# Reading an Antibody Interface, One Change at a Time

The target is the molybdopterin synthase sulfur carrier subunit from a Verrucomicrobiota bacterium, and the binder is an antibody Fv with a heavy and a light chain, each numbered sequentially.

Target sequence: MTVRAEFYSRLKEIVGASTLEIALPDKATVSDLIQQLLSEYPKLRDFQNSMLFGIGVEFVEKKHTLRDGNVIAIMPPVQGG

Starting antibody, the first template: VH: DVQLKQSGPGLVQPSQSLSITCTVSGFSLTSHKIHWVRQSPGKGLEWLGVIFELDIIIYNAAFISRLTISKDNSKSQVFFKMNSLQANDTGIYYCGRLVKFTDGDYWGQGTSVTVSS VL: DIQMTQTTSSLSASLGDRVTISCRASQDIDNYLNWYQQKPDGTVKLLIYYANKLRSGVPSRFSGSGSGTDYSLTISNLEQEDIATYFCQQSEKLPRTFGGGTKLEIK

Folding the sequences together gives this model.
Amino acid sequence: MTVRAEFYSRLKEIVGASTLEIALPDKATVSDLIQQLLSEYPKLRDFQNSMLFGIGVEFVEKKHTLRDGNVIAIMPPVQGG
Amino acid sequence: DVQLKQSGPGLVQPSQSLSITCTVSGFSLTSHKIHWVRQSPGKGLEWLGVIFELDIIIYNAAFISRLTISKDNSKSQVFFKMNSLQANDTGIYYCGRLVKFTDGDYWGQGTSVTVSS
Amino acid sequence: DIQMTQTTSSLSASLGDRVTISCRASQDIDNYLNWYQQKPDGTVKLLIYYANKLRSGVPSRFSGSGSGTDYSLTISNLEQEDIATYFCQQSEKLPRTFGGGTKLEIK
């Protein structure tokens, strides 16, 4: 299956692109995706326990199973108050 | 001993597909990523894609429409297939275990590919 | 994509010479820069990783330097086996990208 990862704010800077097209095995989770990206983008580790994930208008957790055609937003924590 | 050994055809007709098998030894495909790189007279060295330990794949956007990477962990084999080859796809194709922070970088011997005109 | 430029495409030197090969990135790559040697038979080997770290088994006459966008490979005491093409590669971001190469010949 194929998903589009969208990166926001500091995470976009770390990855060097606003989006990546990623092929995944069936039943891969958000956690699987993030663990693999950490090995290629080590600066993401500062955010590995604080990233927020969105599909459509809803937040999803790391256990969420990805499906073909998903667009997953990957965001740093929003802190400001 | 870490080794990557490549097989596949050396001469390909235009519009045909290229298939290369990279057989690894001395490490497990469940513990290391495998990258693909080619070298052509027109564009030099180009990174083509990577297959991660958990079978996640990121392709170079210029190749994503015609490139498929897969693997079989039990056979220690990574498979590279590129469709619709043209003359400018002529070059040497490498698989590799590439590094960022360590000295554990290893390349296959290369597969020379000629796309006849 | 990060562009990597090696402005010198070929270089001729004598045995025993010191040569320096330059590589420039289109943006800061935070020392995620590798140097590769490609022999005439097509064999590719890592020489230097993370800008200045020598790979185990590589002779100490090879060294890397630089930071930010500007990096160099230096070969001291040039030997016959150093006839090769030398490539830089940035490894900070995907796609990984390579310089155009510098072909080193011994006069």

Structures and binding verdicts alike are computed from modelled interfaces; nothing here is measured.

## 1. Heavy Asp55Phe

Heavy Asp55 sits in CDR-H2 and packs against the target's Pro25. The change puts a large aromatic ring in place of a small, charged side chain. Is the Asp55Phe mutant a stronger binder?

No, it is predicted to be a much weaker one, and the template stays as it is. The model gives no reliable placement for Phe55, so its new contacts can't be read. One plausible reason is size: the ring may be too bulky for this spot beside Pro25.

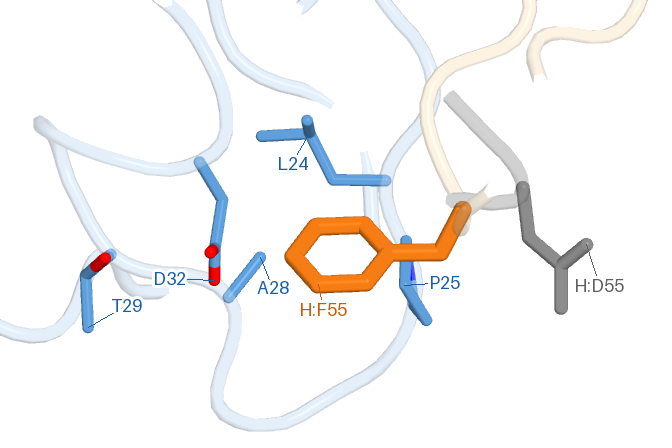
Heavy Asp55Phe laid onto the earlier design's pose, with the old side chain in gray, the new one in orange and target residues including Pro25, Leu24 and Asp32 in blue. Only one of the repeated predictions is pictured each time, with dashes for its possible hydrogen bonds; the discussion ignores those that don't recur across predictions.

## 2. Heavy Phe52Leu / light Tyr32Trp

Heavy Phe52, in CDR-H2, packs on the target's Gln36 and Glu40. Light Tyr32, in CDR-L1, only grazes Pro42. How would you characterise the impact of Phe52Leu/Tyr32Trp on the bound state?

The bound state is predicted to be strongly destabilised, so the template is kept. Neither new side chain has a trustworthy position. Leucine lacks the aromatic ring of phenylalanine, which may cost packing, but the two changes arrive together and the loss can't be divided between them here.

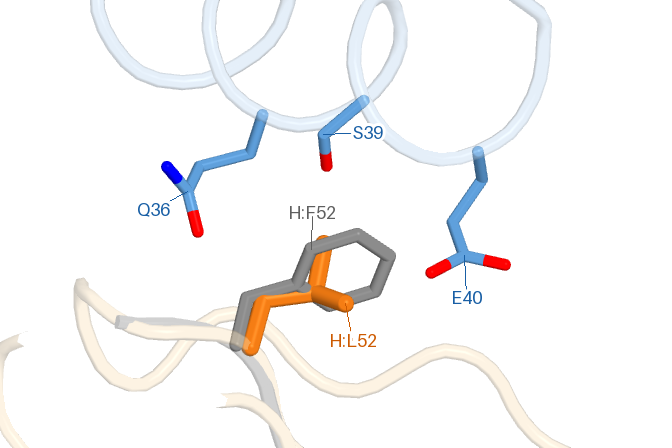
Heavy Phe52Leu, shown with the target's Gln36, Ser39 and Glu40.

## 3. Heavy Ile57Leu

Heavy Ile57, also in CDR-H2, packs on the target's Ala23 and pairs with it through a backbone-to-backbone hydrogen bond. Leucine has the same number of carbons, branched differently. Could Ile57Leu give the binder a tighter hold on the target?

No, a far looser hold is predicted, and the template is unchanged. Yet Leu57 keeps both contacts with Ala23. The only listed loss is nearby, where heavy Leu54 no longer packs on the target's Asp32. That seems too little to explain so large a drop, so the cause stays open.

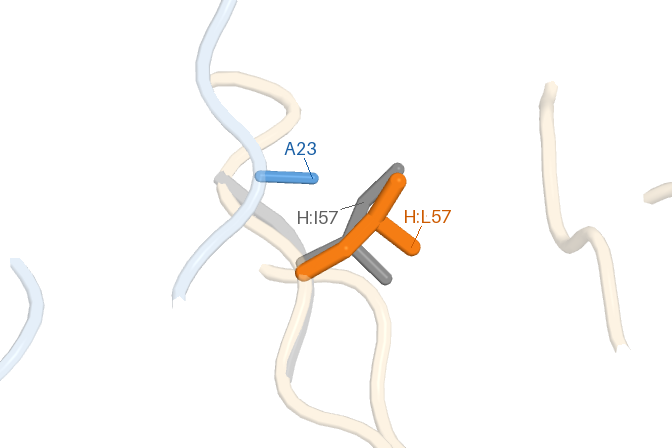
Heavy Ile57Leu, shown with the target's Ala23.

## 4. Light Glu92Gln / light Leu94Pro

Both residues lie in CDR-L3. Light Glu92 forms a salt bridge with the target's Lys43, and light Leu94 packs on Glu40 and Tyr41. Is the Glu92Gln/Leu94Pro mutant a stronger binder?

No, it is predicted to bind far more weakly, and the template carries on. The new contacts are too uncertain to describe. Glutamine is neutral, so it can't form the salt bridge with Lys43, which probably hurts. How much the proline adds to the damage is unknown.

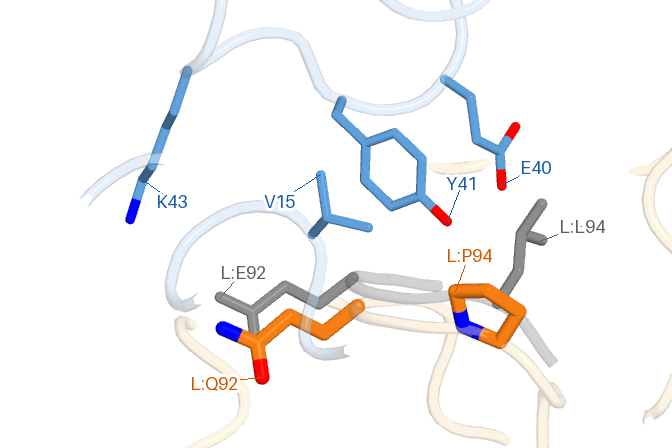
Light Glu92Gln and Leu94Pro, shown with the target's Val15, Glu40, Tyr41 and Lys43.

## 5. Heavy Glu53Gln / heavy Lys100His

Heavy Glu53, in CDR-H2, makes a hydrogen bond to the target's Gln36 through its backbone. Heavy Lys100, in CDR-H3, packs on Glu40 and Pro42, forms a salt bridge with Glu40 and hydrogen-bonds to that residue's backbone. How would you characterise the impact of Glu53Gln/Lys100His on the bound state?

The bound state is predicted to be strongly destabilised, and the template remains. Neither replacement is placed with confidence. Because Glu53 works through its backbone, a new side chain need not cost that bond. The contacts don't show which change does the harm.

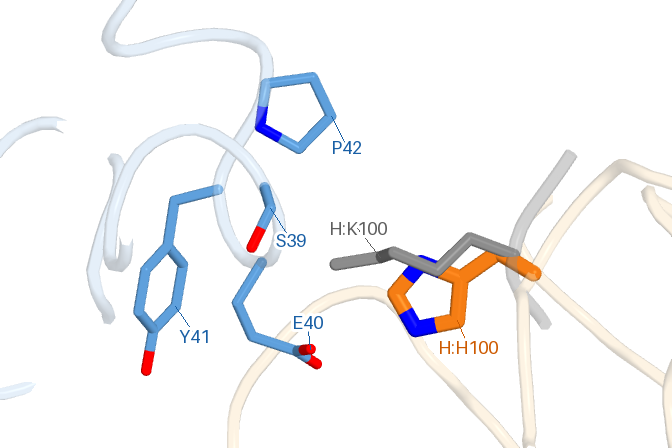
Heavy Lys100His laid onto the earlier design's pose, with the target's Ser39, Glu40, Tyr41 and Pro42.

## 6. Light Leu94Tyr

Light Leu94 returns, this time alone, still packing on the target's Glu40 and Tyr41. Tyrosine is larger and brings an aromatic ring with a hydroxyl group. Could Leu94Tyr give the binder a tighter hold on the target?

No, the predicted hold is far looser, and the template stands. No dependable pose emerges for Tyr94. The added bulk may not fit where leucine does. This time one change carries the whole loss.

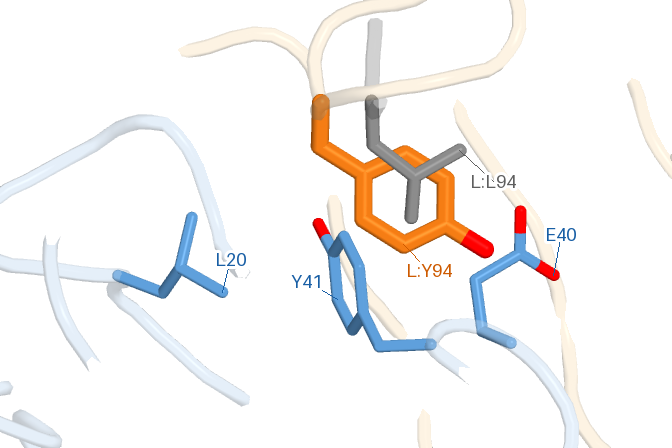
Light Leu94Tyr, shown with the target's Leu20, Glu40 and Tyr41.

## 7. Heavy Ile57Phe / light Lys93Leu

Heavy Ile57 packs on and pairs with the target's Ala23, as before. Light Lys93, in CDR-L3, uses its side chain to hydrogen-bond to the backbone of Glu13 and Ile14, and packs on Val15 and Gly16. Is the Ile57Phe/Lys93Leu mutant a stronger binder?

No, a much weaker binder is predicted, so the template is retained. The modelled positions of both new residues are unreliable. Leucine can't make side-chain hydrogen bonds, so those to Glu13 and Ile14 can't survive, a likely part of the loss. The share due to Phe57 is unresolved.

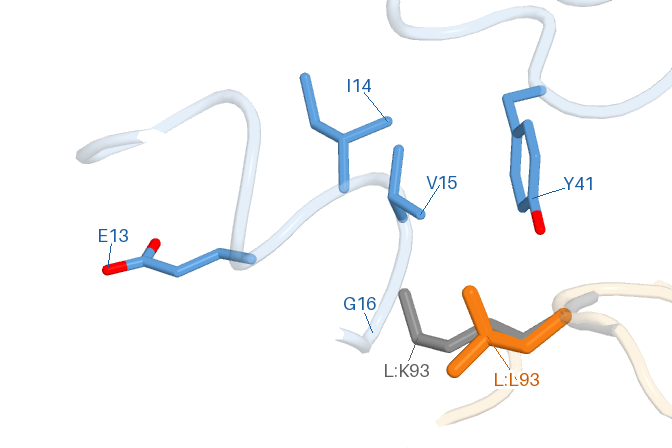
Light Lys93Leu, shown with the target's Glu13, Ile14, Val15, Gly16 and Tyr41.

## 8. Heavy Phe52Tyr / light Tyr32Phe

Here a hydroxyl group is added at heavy 52, which packs on the target's Gln36 and Glu40, and another is removed at light 32, which lightly brushes Pro42. How would you characterise the impact of Phe52Tyr/Tyr32Phe on the bound state?

The bound state is predicted to be strongly destabilised, and the template holds its place. The model can't settle either side chain. Both positions stay aromatic, so keeping a ring is evidently not enough in this pairing. Which hydroxyl change matters can't be told.

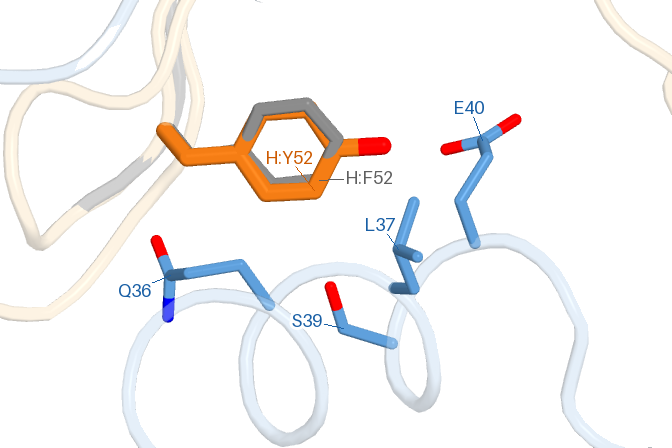
Heavy Phe52Tyr laid onto the earlier design's pose, with the target's Gln36, Leu37, Ser39 and Glu40.

## 9. Heavy Phe52Leu

This is the heavy-chain change from the second trial without its light-chain partner. Phe52 packs on the target's Gln36 and Glu40. Could Phe52Leu give the binder a tighter hold on the target?

No, a looser hold is predicted, though the drop is plain rather than large. The template stays. Leu52 still packs on Gln36 but loses Glu40. Elsewhere, light Arg96 loses its salt bridge with Glu40 and heavy Ile56 its packing on Leu33, while heavy Lys33 gains packing on Ser39 and heavy Glu53 a hydrogen bond to Gln36. The smaller, non-aromatic side chain probably covers less of the target.

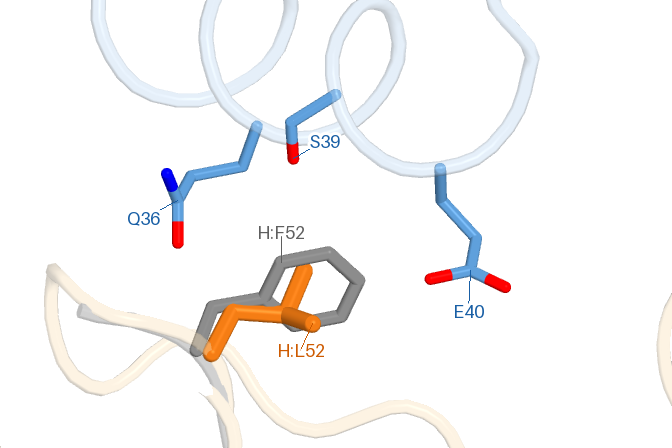
Heavy Phe52Leu, shown with the target's Gln36, Ser39 and Glu40.

## 10. Light Ser91Trp / light Leu94Tyr

Light Ser91, in CDR-L3, makes only slight contact with the target's Glu40, while Leu94 packs on Glu40 and Tyr41. Is the Ser91Trp/Leu94Tyr mutant a stronger binder?

No, it is predicted to be far weaker, and the template is not replaced. Again the new contacts can't be trusted. Leu94Tyr alone is already predicted to be very costly, and tryptophan at 91 doesn't rescue it. Two bulky rings may simply crowd this loop.

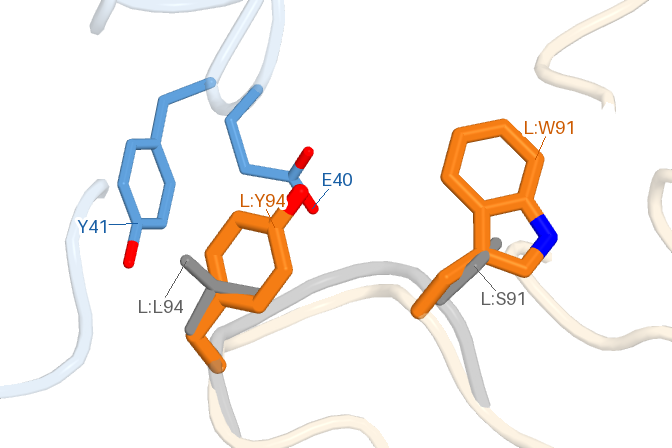
Light Ser91Trp and Leu94Tyr laid onto the earlier design's pose, with the target's Glu40 and Tyr41.

## 11. Heavy Asp55Gly / light Lys93Arg

Heavy Asp55 packs on the target's Pro25. Light Lys93 hydrogen-bonds to the backbone of Glu13 and Ile14 and packs on Val15 and Gly16. One change strips a side chain away; the other swaps one positive charge for a larger one. How would you characterise the impact of Asp55Gly/Lys93Arg on the bound state?

The bound state is predicted to be strongly stabilised, and this mutant becomes the new template. Gly55 makes only faint contact with Ala23 and Pro25. Arg93 keeps the hydrogen bond to the backbone of Glu13, packs on Gly16 and adds Tyr41, though the contacts with Ile14 and Val15 drop out. Heavy Lys33 now also packs on Glu40. Arginine's extra size may help it reach Tyr41, but the gain belongs to the pair.

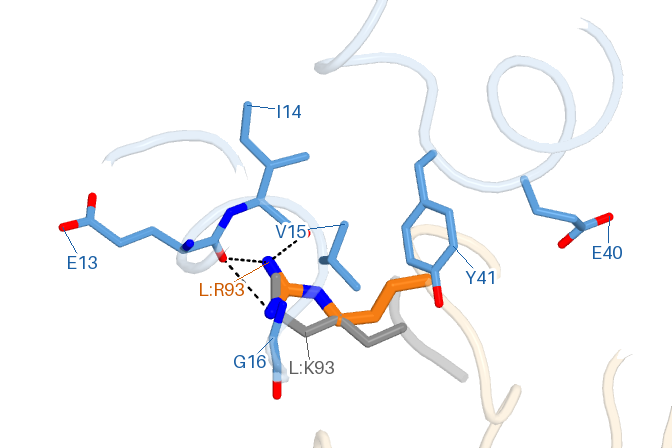
Light Lys93Arg, shown with the target's Glu13, Ile14, Val15, Gly16, Glu40 and Tyr41.

## 12. Heavy Ile58Tyr

Heavy Ile58, in CDR-H2, lightly touches three hydrophobic target residues: Leu20, Ile22 and Leu37. Could Ile58Tyr give the binder a tighter hold on the target?

No, a far looser hold is predicted, and the template from the previous trial stays. Tyr58 has no pose worth interpreting. Tyrosine is bulkier and more polar than isoleucine, which may suit these greasy neighbours poorly.

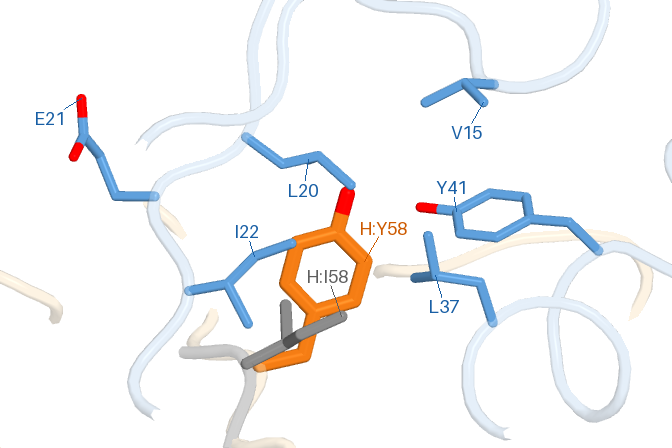
Heavy Ile58Tyr laid onto the earlier design's pose, with target residues including Leu20, Ile22 and Leu37.

## 13. Heavy Leu54Phe

Heavy Leu54, in CDR-H2, packs on the target's Asp32 and Gln36, and its backbone hydrogen-bonds to Gln36. Is the Leu54Phe mutant a stronger binder?

No, a much weaker binder is predicted, and the template is kept. Phe54 retains the backbone bond and the packing on Gln36 but loses Asp32. Heavy Lys33 and light Arg96 both lose their salt bridges with Glu40, while Lys33 gains packing on Ser39. The larger ring may disturb the fit, and the lost charge pairs are consistent with the drop.

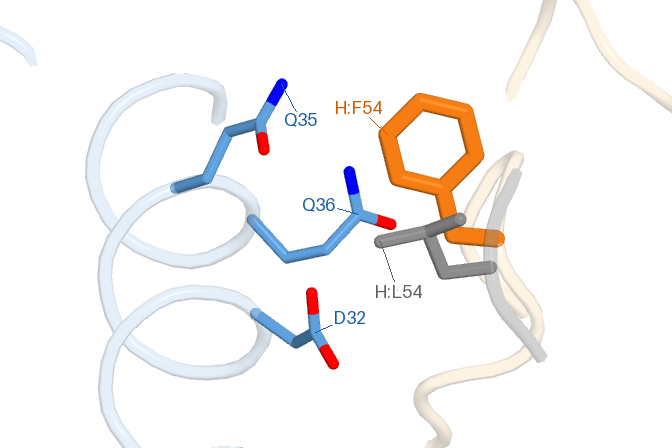
Heavy Leu54Phe, shown with the target's Asp32, Gln35 and Gln36.

## 14. Heavy Lys100Ile

In the current template, heavy Lys100 packs on the target's Glu40 and Pro42 and hydrogen-bonds to the backbone of Glu40. Isoleucine is uncharged and can't make that bond from its side chain. How would you characterise the impact of Lys100Ile on the bound state?

The bound state is predicted to be stabilised, a plain gain, and the mutant becomes the template. Ile100 still packs on Glu40 and Pro42, and heavy Lys33 adds packing on Ser39. A hydrophobic side chain probably suits Pro42 well enough to outweigh the lost hydrogen bond.

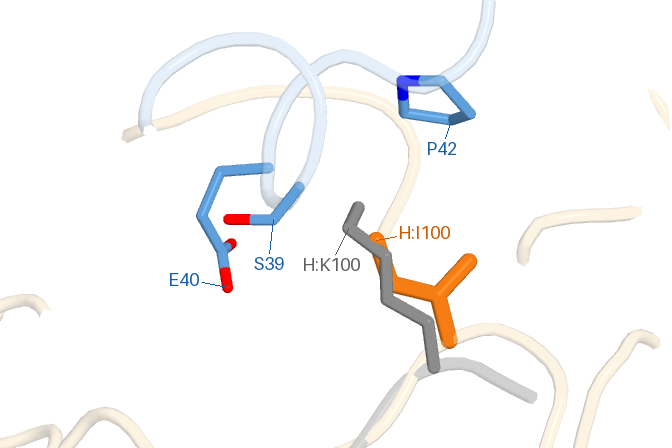
Heavy Lys100Ile, shown with the target's Ser39, Glu40 and Pro42.

## 15. Light Glu92Arg / light Leu94Val

Light Glu92 forms its salt bridge with the target's Lys43, and Leu94 packs on Glu40 and Tyr41. One change reverses a charge; the other trims a hydrophobic side chain. Could Glu92Arg/Leu94Val give the binder a tighter hold on the target?

No, the predicted hold is far looser, and the template survives. The new side chains can't be located with confidence. Arginine would put a positive charge near the positive Lys43, a likely source of repulsion, but the part played by valine is not isolated.

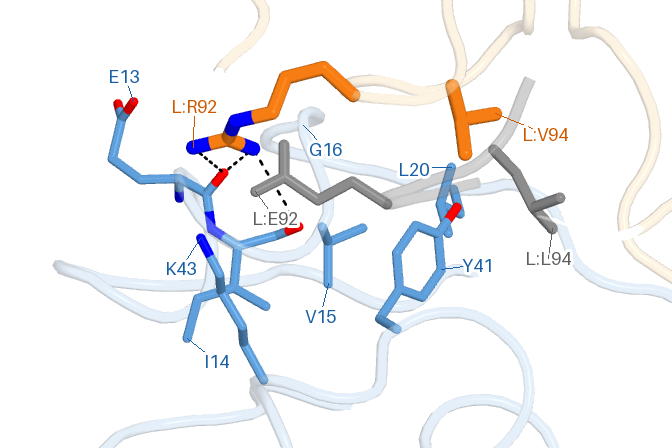
Light Glu92Arg and Leu94Val, shown with target residues including Val15, Tyr41 and Lys43.

## What this target wants from a binder

The best design is the template from trial 14, carrying heavy Asp55Gly, light Lys93Arg and heavy Lys100Ile. It is predicted to bind far better than the starting antibody.

Final antibody: VH: DVQLKQSGPGLVQPSQSLSITCTVSGFSLTSHKIHWVRQSPGKGLEWLGVIFELGIIIYNAAFISRLTISKDNSKSQVFFKMNSLQANDTGIYYCGRLVIFTDGDYWGQGTSVTVSS VL: DIQMTQTTSSLSASLGDRVTISCRASQDIDNYLNWYQQKPDGTVKLLIYYANKLRSGVPSRFSGSGSGTDYSLTISNLEQEDIATYFCQQSERLPRTFGGGTKLEIK

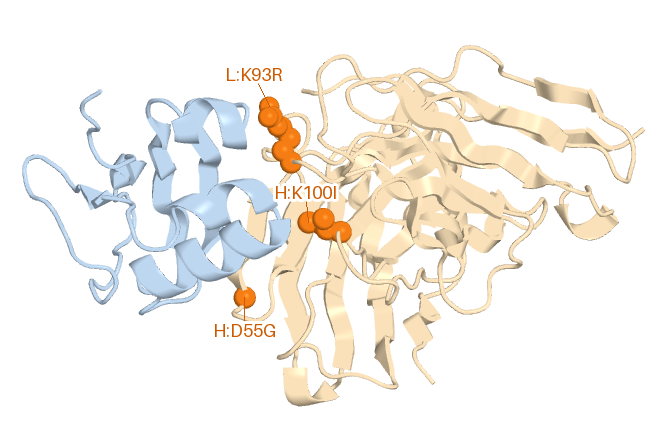
The whole final complex, with the target in pale blue, the binder in pale orange and the side chains that differ from the start as orange spheres.

The predictions favour matching charge to charge. The target's Glu40 faces heavy Lys33 and light Arg96, and its Lys43 faces light Asp30 and Glu92. Those partners are best kept, although only Glu92 is changed directly, and always alongside Leu94.

In CDR-H2, the predictions favour phenylalanine at heavy 52, leucine at 54 and isoleucine at 57 and 58. Leu54Phe, Ile57Leu and Ile58Tyr each fail badly alone, and Phe52Leu costs less. At heavy 55, avoid a bulky aromatic; glycine is acceptable within a winning pair, but its own effect is unknown.

In CDR-H3, isoleucine at heavy 100 is favoured over lysine, so packing on Glu40 and Pro42 seems to matter more there than charge. In CDR-L3, leucine at light 94 is the safest choice: tyrosine fails alone, while proline and valine fail only in company. At light 93, a long, positive side chain that can hydrogen-bond to the target's backbone looks best, with the doubt that both changes there came in pairs.